Engineer: The target is the sulfate transporter/antisigma-factor antagonist STAS from Planctomycetaceae: MIQTSYETEVEADTIVVGFREISRFYCDGLGQELQAELEREEFARCKHILVDCEQLHYANSQFVEVLLRLSRLCEEKEGRFALCCLQDFLQQVFQVTRLESRWPVYASRDAALTELNGS

The starting nanobody, numbered sequentially, is: QVQLQESGGGLVQAGESLRLSCAASGGTFSPVLSGWFRQAPGKEREFVASITRFRGTLYAMDFVKGRFTISRDNSKNTLYLQMNSLKPEDTAVYYCAAVTVLDVDDLLLLFFYWGQGTQVTVSS

This is the structural model for those sequences.
Amino acid sequence: MIQTSYETEVEADTIVVGFREISRFYCDGLGQELQAELEREEFARCKHILVDCEQLHYANSQFVEVLLRLSRLCEEKEGRFALCCLQDFLQQVFQVTRLESRWPVYASRDAALTELNGS
Amino acid sequence: QVQLQESGGGLVQAGESLRLSCAASGGTFSPVLSGWFRQAPGKEREFVASITRFRGTLYAMDFVKGRFTISRDNSKNTLYLQMNSLKPEDTAVYYCAAVTVLDVDDLLLLFFYWGQGTQVTVSS
Repeated sequence: MIQTSYETEVEADTIVVGFREISRFYCDGLGQELQAELEREEFARCKHILVDCEQLHYANSQFVEVLLRLSRLCEEKEGRFALCCLQDFLQQVFQVTRLESRWPVYASRDAALTELNGS
Repeated sequence: QVQLQESGGGLVQAGESLRLSCAASGGTFSPVLSGWFRQAPGKEREFVASITRFRGTLYAMDFVKGRFTISRDNSKNTLYLQMNSLKPEDTAVYYCAAVTVLDVDDLLLLFFYWGQGTQVTVSS
């Protein structure tokens, strides 16, 4: 289906997940698919997850559910979950819903990785 | 099921004004955040402006600042975008968006709503 709706890469102990534009794909099962992907042997030693929102300018109703799944995966590994590079609309969504008090949000990917991998 | 429907688009000359409307129907609807996006041919959908439920805080992107004004009439469940000094670069399909929140046992549920879009064409 849409295997290119997200990208993953490893930076030290952190998995970085980037979403392209999720408004054009049907998110049924996206969270489950991504969780299964991140449970593969390739990512076994990484305990932190960073969601890089640089390319994500809007979302659909499944977006927060995906974040909750990733956050819980980090908790199971005693790791940390964070976001970075929120764009204008989603930044406001996080502010009015107070999601930024639930998960750390960094202005840049480098700032996030320094905090996640340096502690 | 709540549905959003835009109206007020059309063909106008550069320098003219349009007012877009976005009406909500189909149930109780009190979004915490509402906004407008646009998508020009061959380009990605981009954020234009938003307004919050509390305090009515306005935010607009620099490329429309001073020309576009977002507003809301809560009694009519209608969101507006007043578009002044239109330029050919403003040609796009305009979409309204809204976010609602349901708080269930410390679980915060967000629901995103999108309209079907209204075409705005600005000729030079």

Analyst: Every structure and binding outcome here is a computed prediction, not a measurement.

Engineer: What happens to binding with the nanobody's leucine 110 to isoleucine and phenylalanine 111 to aspartate?

Analyst: It likely goes up, and this mutant becomes the parent. In CDR3, Ile110 keeps the target's Val64 and Thr97 and adds Leu99. Asp111 hydrogen-bonds to target Ser61, which phenylalanine only grazed. Either replacement could be responsible.

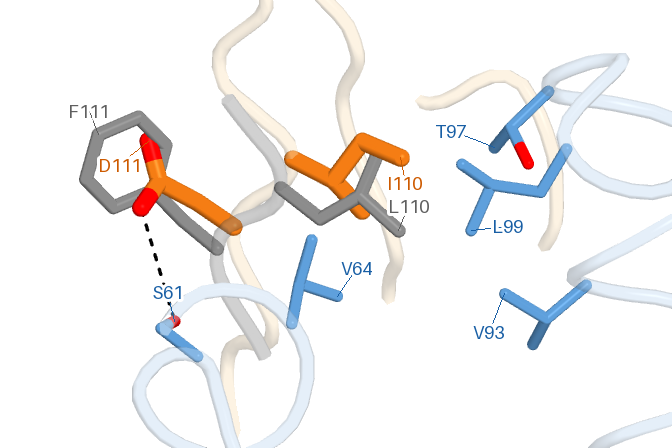
Leucine 110 to isoleucine and phenylalanine 111 to aspartate near target Ser61, Thr97 and Leu99, with old side chains gray, new ones orange and target residues blue. Here and below, any dashes link polar atoms that lie close in one sampled model; the text follows the consensus of the predictions, so the two can differ.

Engineer: Do valine 32 to isoleucine and phenylalanine 112 to methionine reduce affinity?

Analyst: Yes, predicted affinity falls sharply. Ile32, in CDR1, still touches target Val96. Met112 keeps target Phe89 and picks up Tyr58, but abandons the ring's contacts with Ala59, Asn60, Ser61, Leu90 and Val93, the likelier cost.

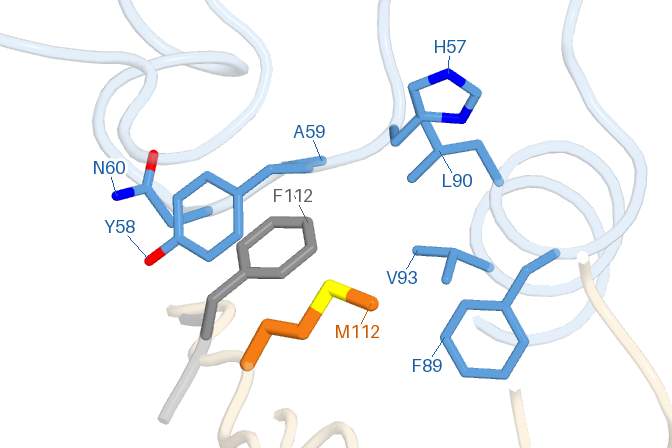
Phenylalanine 112 to methionine near target Tyr58, Phe89 and Val93.

Engineer: Should I expect serine 50 to tyrosine and valine 99 to isoleucine to change binding?

Analyst: Yes, expect it to be much worse. Tyr50, in CDR2, retains the hydrogen bond to target Gln92, while Ile99 keeps target Phe89 but loses Val93. The added bulk may unsettle the fit.

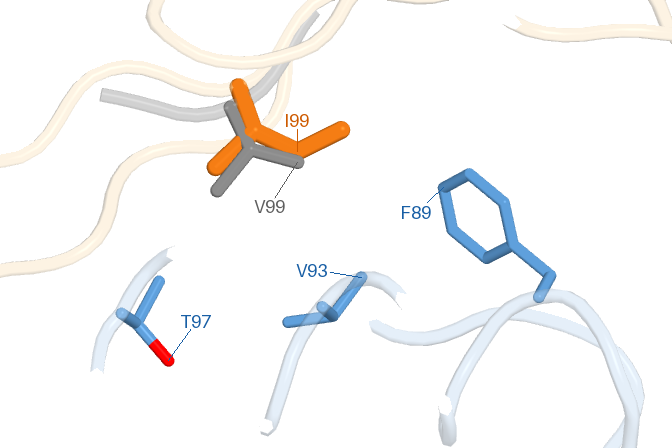
Valine 99 to isoleucine near target Phe89 and Val93.

Engineer: What happens with leucine 33 to phenylalanine and threonine 52 to isoleucine?

Analyst: Binding likely stays put, and so does the parent. Phe33 holds the target's Phe89 and Gln92 but releases Val93 and Val96, while Ile52 settles against Val96. The changes may offset each other.

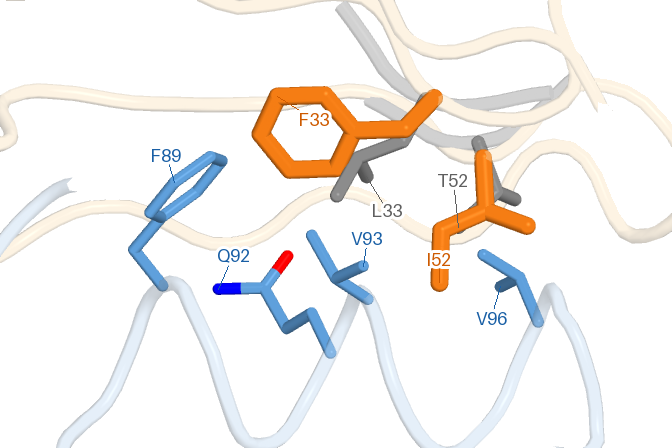
Leucine 33 to phenylalanine and threonine 52 to isoleucine near target Phe89 and Val96.

Engineer: Do valine 32 to isoleucine and leucine 33 to threonine weaken binding?

Analyst: Yes, greatly, by prediction. Ile32 stays on target Val96, but Thr33 reaches only Phe89, losing Gln92, Val93 and Val96. A short, polar side chain probably covers this largely hydrophobic helix face poorly.

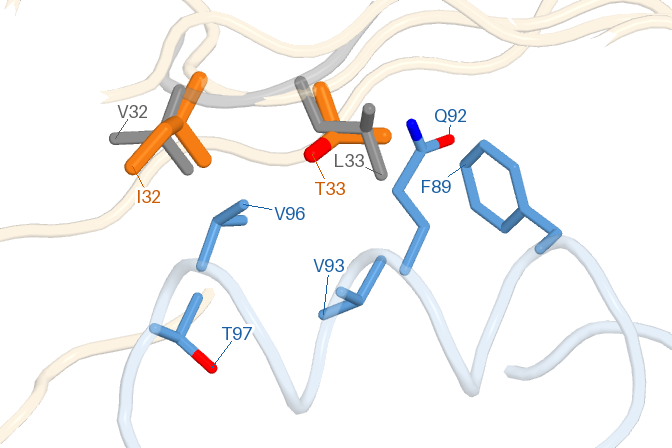
Valine 32 to isoleucine and leucine 33 to threonine near target Phe89, Val93 and Val96.

Engineer: Would isoleucine 110 to threonine and phenylalanine 112 to tyrosine leave binding intact?

Analyst: No, expect a large loss. Thr110 gives up the target's Val64 and Leu99, despite a new backbone hydrogen bond with Ser61. Tyr112 bonds to target Ala59's backbone but leaves Asn60, Ser61 and Leu90. Polar bonds seem a poor substitute for that packing.

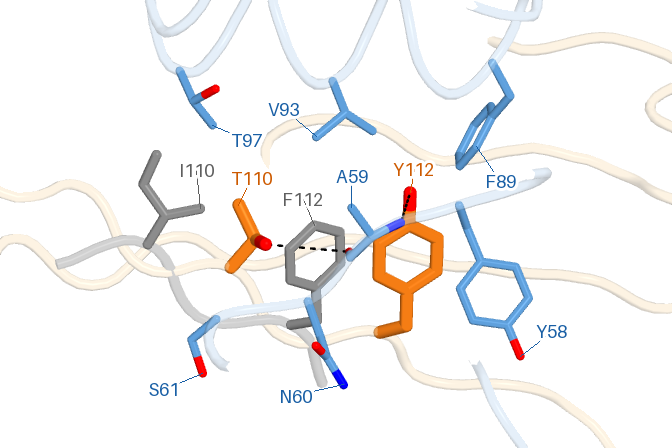
Isoleucine 110 to threonine and phenylalanine 112 to tyrosine near target Ala59, Ser61 and Thr97.

Engineer: What about leucine 107 to proline and leucine 109 to serine?

Analyst: Binding likely rises, making this the parent. Neither leucine had a lasting contact, and Ser109 has none, but Pro107 meets the target's Leu68, Leu99 and Arg102. The binder's Val104 and Leu108 also gain contacts, though Phe112 loses target Phe89 and Leu90. Proline may stiffen CDR3 in a useful shape.

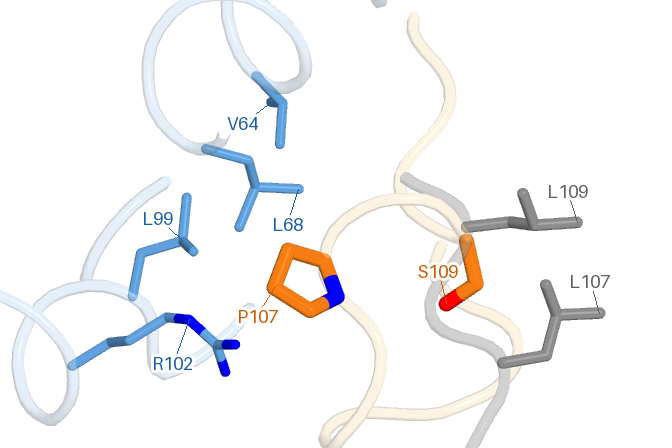
Leucine 107 to proline and leucine 109 to serine near target Leu68, Leu99 and Arg102, with the old binder overlaid on the new pose.

Engineer: Do leucine 33 to tyrosine and aspartate 111 to asparagine reduce affinity?

Analyst: No, predicted affinity is about level, and the parent stays. Tyr33 keeps target Phe89, Gln92 and Val93, while binder Thr52 takes over Val96. Asp111 now only brushes target Ser61, as does asparagine, so its charge seems dispensable.

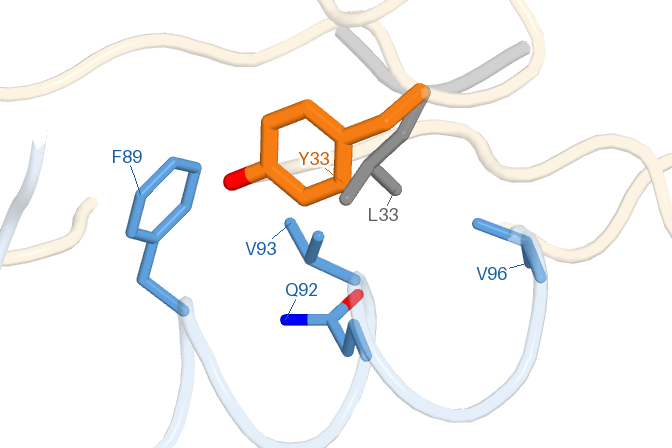
Leucine 33 to tyrosine near target Phe89, Gln92 and Val93.

Engineer: Should I expect a change from valine 32 to isoleucine and isoleucine 110 to phenylalanine?

Analyst: Yes, a predicted change for the worse. Position 32 still touches target Val96, and position 110 still touches Thr97 and Leu99, so the contacts don't explain it.

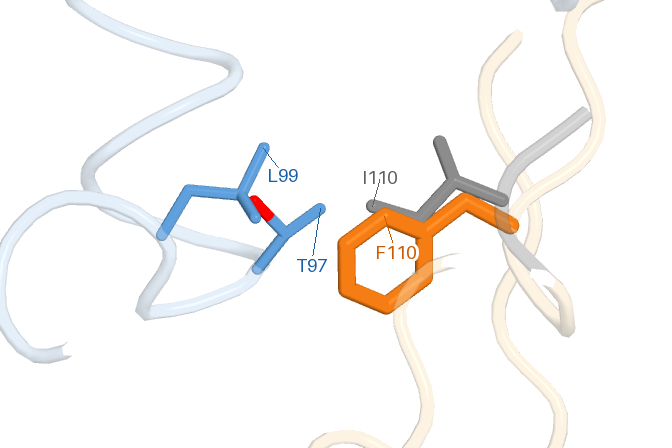
Isoleucine 110 to phenylalanine near target Thr97 and Leu99.

Engineer: What happens with isoleucine 110 to leucine and phenylalanine 112 to lysine?

Analyst: Binding likely drops steeply, and the modelled placement is too uncertain to read contacts from. Leucine served at 110 originally, so I suspect lysine, which puts a charge where a ring lay against target Val93.

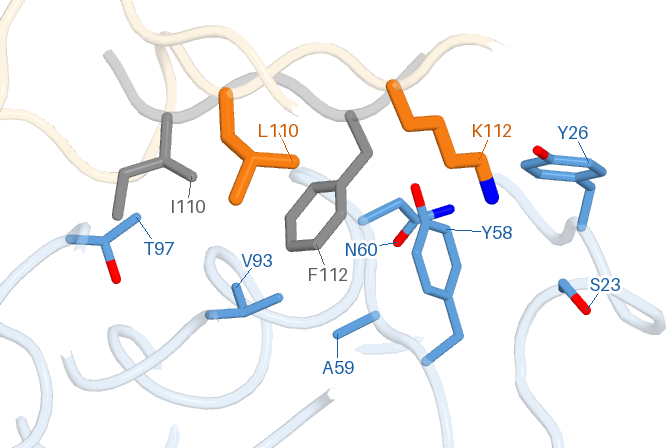
Isoleucine 110 to leucine and phenylalanine 112 to lysine, with target Ala59, Val93 and Thr97.

Engineer: Do threonine 52 to arginine and isoleucine 110 to lysine lower affinity?

Analyst: Yes, the predicted drop is large. Arg52 gains a hydrogen bond to target Gln95 and contact with Val96, but Lys110 and binder Pro107 both lose target Leu99. That hydrophobic spot may resist a charge.

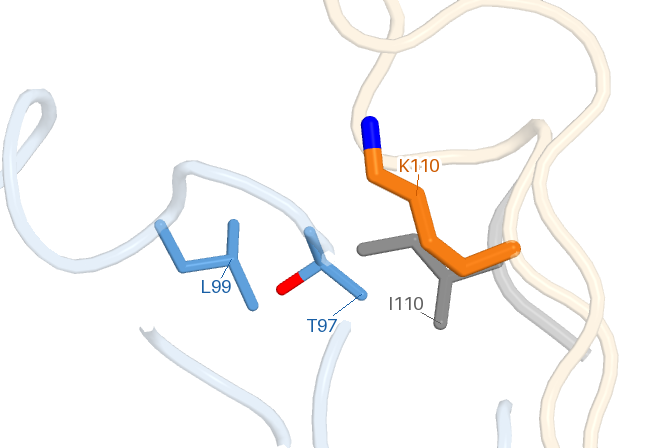
Isoleucine 110 to lysine near target Thr97 and Leu99.

Engineer: Would isoleucine 110 to arginine and phenylalanine 112 to tryptophan preserve binding?

Analyst: No, expect it to be far weaker. Arg110 adds hydrogen bonds to target Thr97 and Trp112 adds Leu90, both keeping their old partners, while binder Pro107 slips off Leu99. The contacts explain little, though crowding or partly buried charge might.

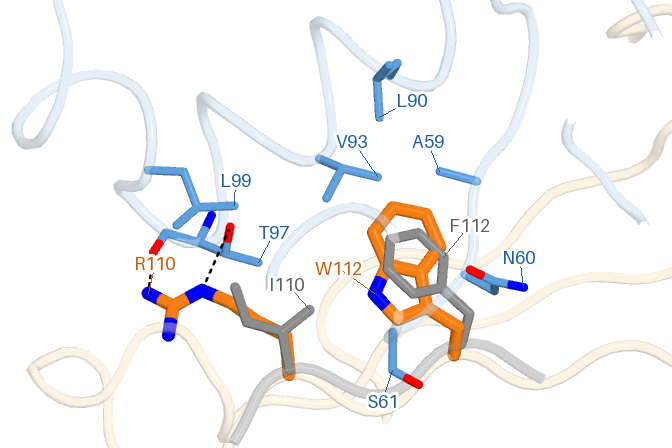
Isoleucine 110 to arginine and phenylalanine 112 to tryptophan near target Leu90, Thr97 and Leu99.

Engineer: What follows from isoleucine 110 to tryptophan and aspartate 111 to leucine?

Analyst: Binding likely falls a long way. Trp110 retains target Thr97 and Leu99, and Leu111 only skims Ser61. However, binder Val104 loses target Arg98 and binder Pro107 loses Leu99, suggesting the bulk displaces the loop.

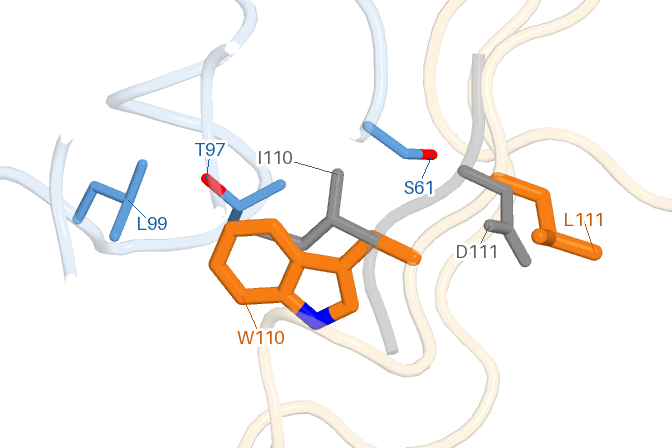
Isoleucine 110 to tryptophan and aspartate 111 to leucine near target Ser61, Thr97 and Leu99.

Engineer: Do valine 104 to alanine and aspartate 111 to proline reduce affinity?

Analyst: Yes, severely, in the prediction. Ala104 no longer reaches target Arg98. Pro111 hardly meets target Ser61, like aspartate, but could distort the backbone beside binder Phe112. Either may matter.

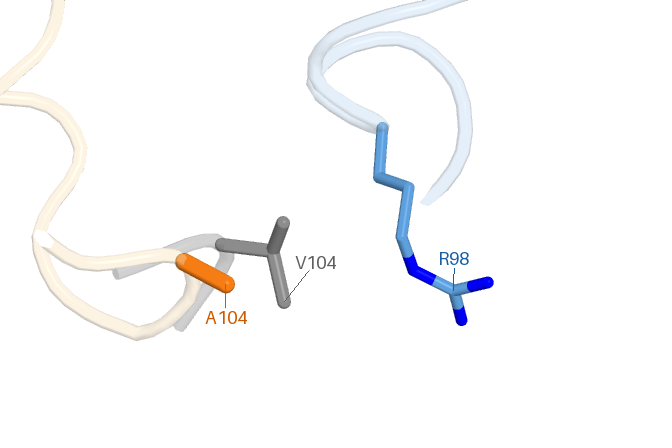
Valine 104 to alanine near target Arg98.

Engineer: Should proline 107 to leucine and phenylalanine 112 to isoleucine change binding?

Analyst: Yes, expect it to be much weaker. Leu107 keeps proline's partners and adds target Trp103, but lacks its rigidity. Ile112 loses target Val93, perhaps because it is shorter than the ring.

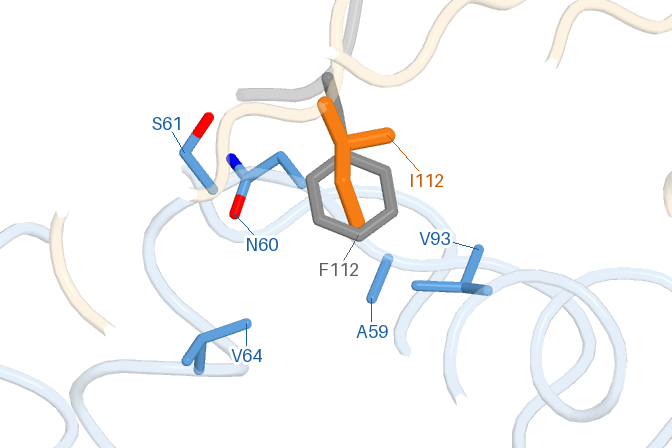
Phenylalanine 112 to isoleucine near target Ala59, Asn60 and Val93.

Engineer: What happens with tyrosine 59 to isoleucine and valine 104 to tyrosine?

Analyst: Binding likely goes up, giving a new parent. Ile59, in CDR2, keeps target Gln92 but drops Asp88 and its hydrogen bond. Tyr104 spans target Thr97 and Arg98, where valine touched only Arg98. That broader coverage may help, though the replacements aren't separated.

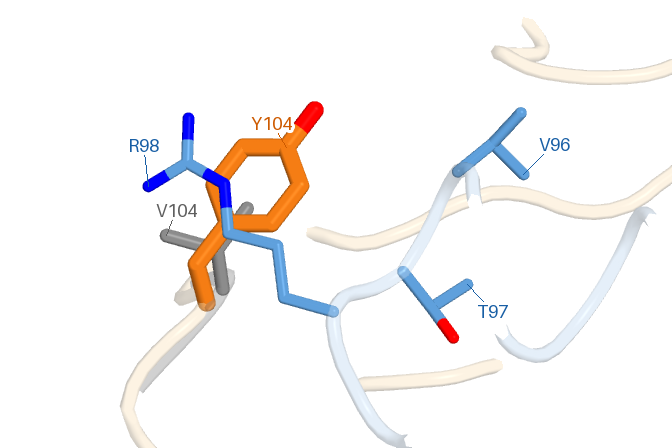
Valine 104 to tyrosine near target Thr97 and Arg98.

Engineer: Do valine 99 to isoleucine and phenylalanine 112 to tyrosine cost affinity?

Analyst: Yes, predicted affinity declines. Ile99 gains target Val93 as Tyr112 loses it, and binder Trp114 loses its hydrogen bond to target Ala59's backbone. The extra hydroxyl may fit poorly.

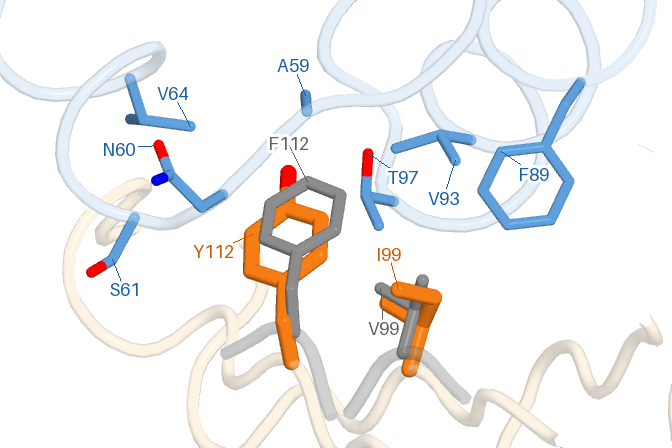
Valine 99 to isoleucine and phenylalanine 112 to tyrosine near target Ala59 and Val93.

Engineer: Would isoleucine 59 to glutamine and phenylalanine 112 to threonine leave binding intact?

Analyst: No, expect it to weaken. Gln59 regains target Asp88, but Thr112 trades the ring's packing on target Ala59, Asn60, Ser61 and Val93 for a hydrogen bond to Ala59's backbone, probably a poor exchange.

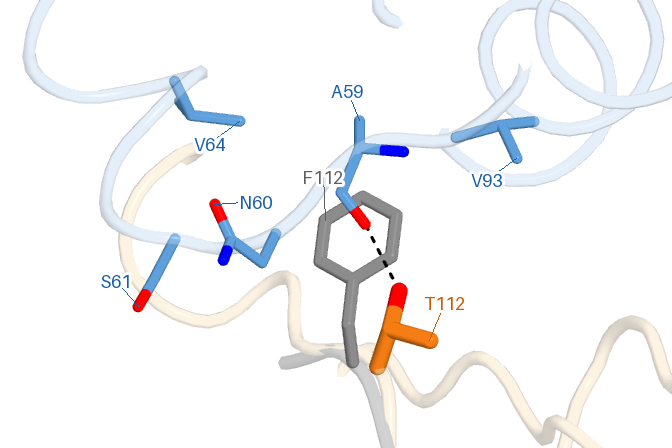
Phenylalanine 112 to threonine near target Ala59, Asn60 and Val93.

Engineer: Which design comes out best?

Analyst: The one carrying Ile59, Tyr104, Pro107, Ser109, Ile110 and Asp111, predicted to bind far better than the start, with a confidently modelled interface: QVQLQESGGGLVQAGESLRLSCAASGGTFSPVLSGWFRQAPGKEREFVASITRFRGTLIAMDFVKGRFTISRDNSKNTLYLQMNSLKPEDTAVYYCAAVTVLDYDDPLSIDFYWGQGTQVTVSS

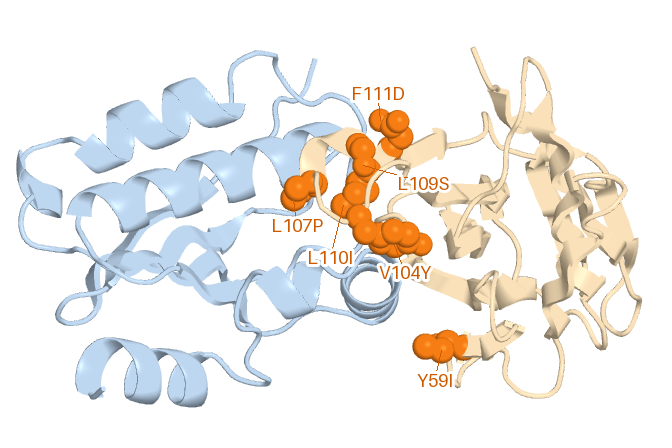
The final complex, with target pale blue, binder pale orange and side chains differing from the start as orange spheres.

Engineer: What does this target want from a binder?

Analyst: The predictions favor hydrophobic coverage of its helices and adjoining loops. In CDR3, that means phenylalanine at 112 against target Ala59 through Ser61 and Val93, and a medium aliphatic side chain at 110 against Thr97 and Leu99. They also favor Pro107 and Leu108 by target Leu68, and Tyr104 over Arg98.

Binder position 33 suits leucine and appears to tolerate an aromatic against target Phe89 and Gln92, while framework Phe37, Phe47 and Trp114 cover the target's Tyr58 and Phe89 between them. Binder position 111 accepts aspartate or asparagine.

The predictions disfavor replacing Phe112, putting charged, polar or aromatic residues at 110, and shrinking 33 or 104. Replacements always come in pairs here, so each preference is an inference, but extra hydrogen bonds repeatedly fail to make up for lost packing.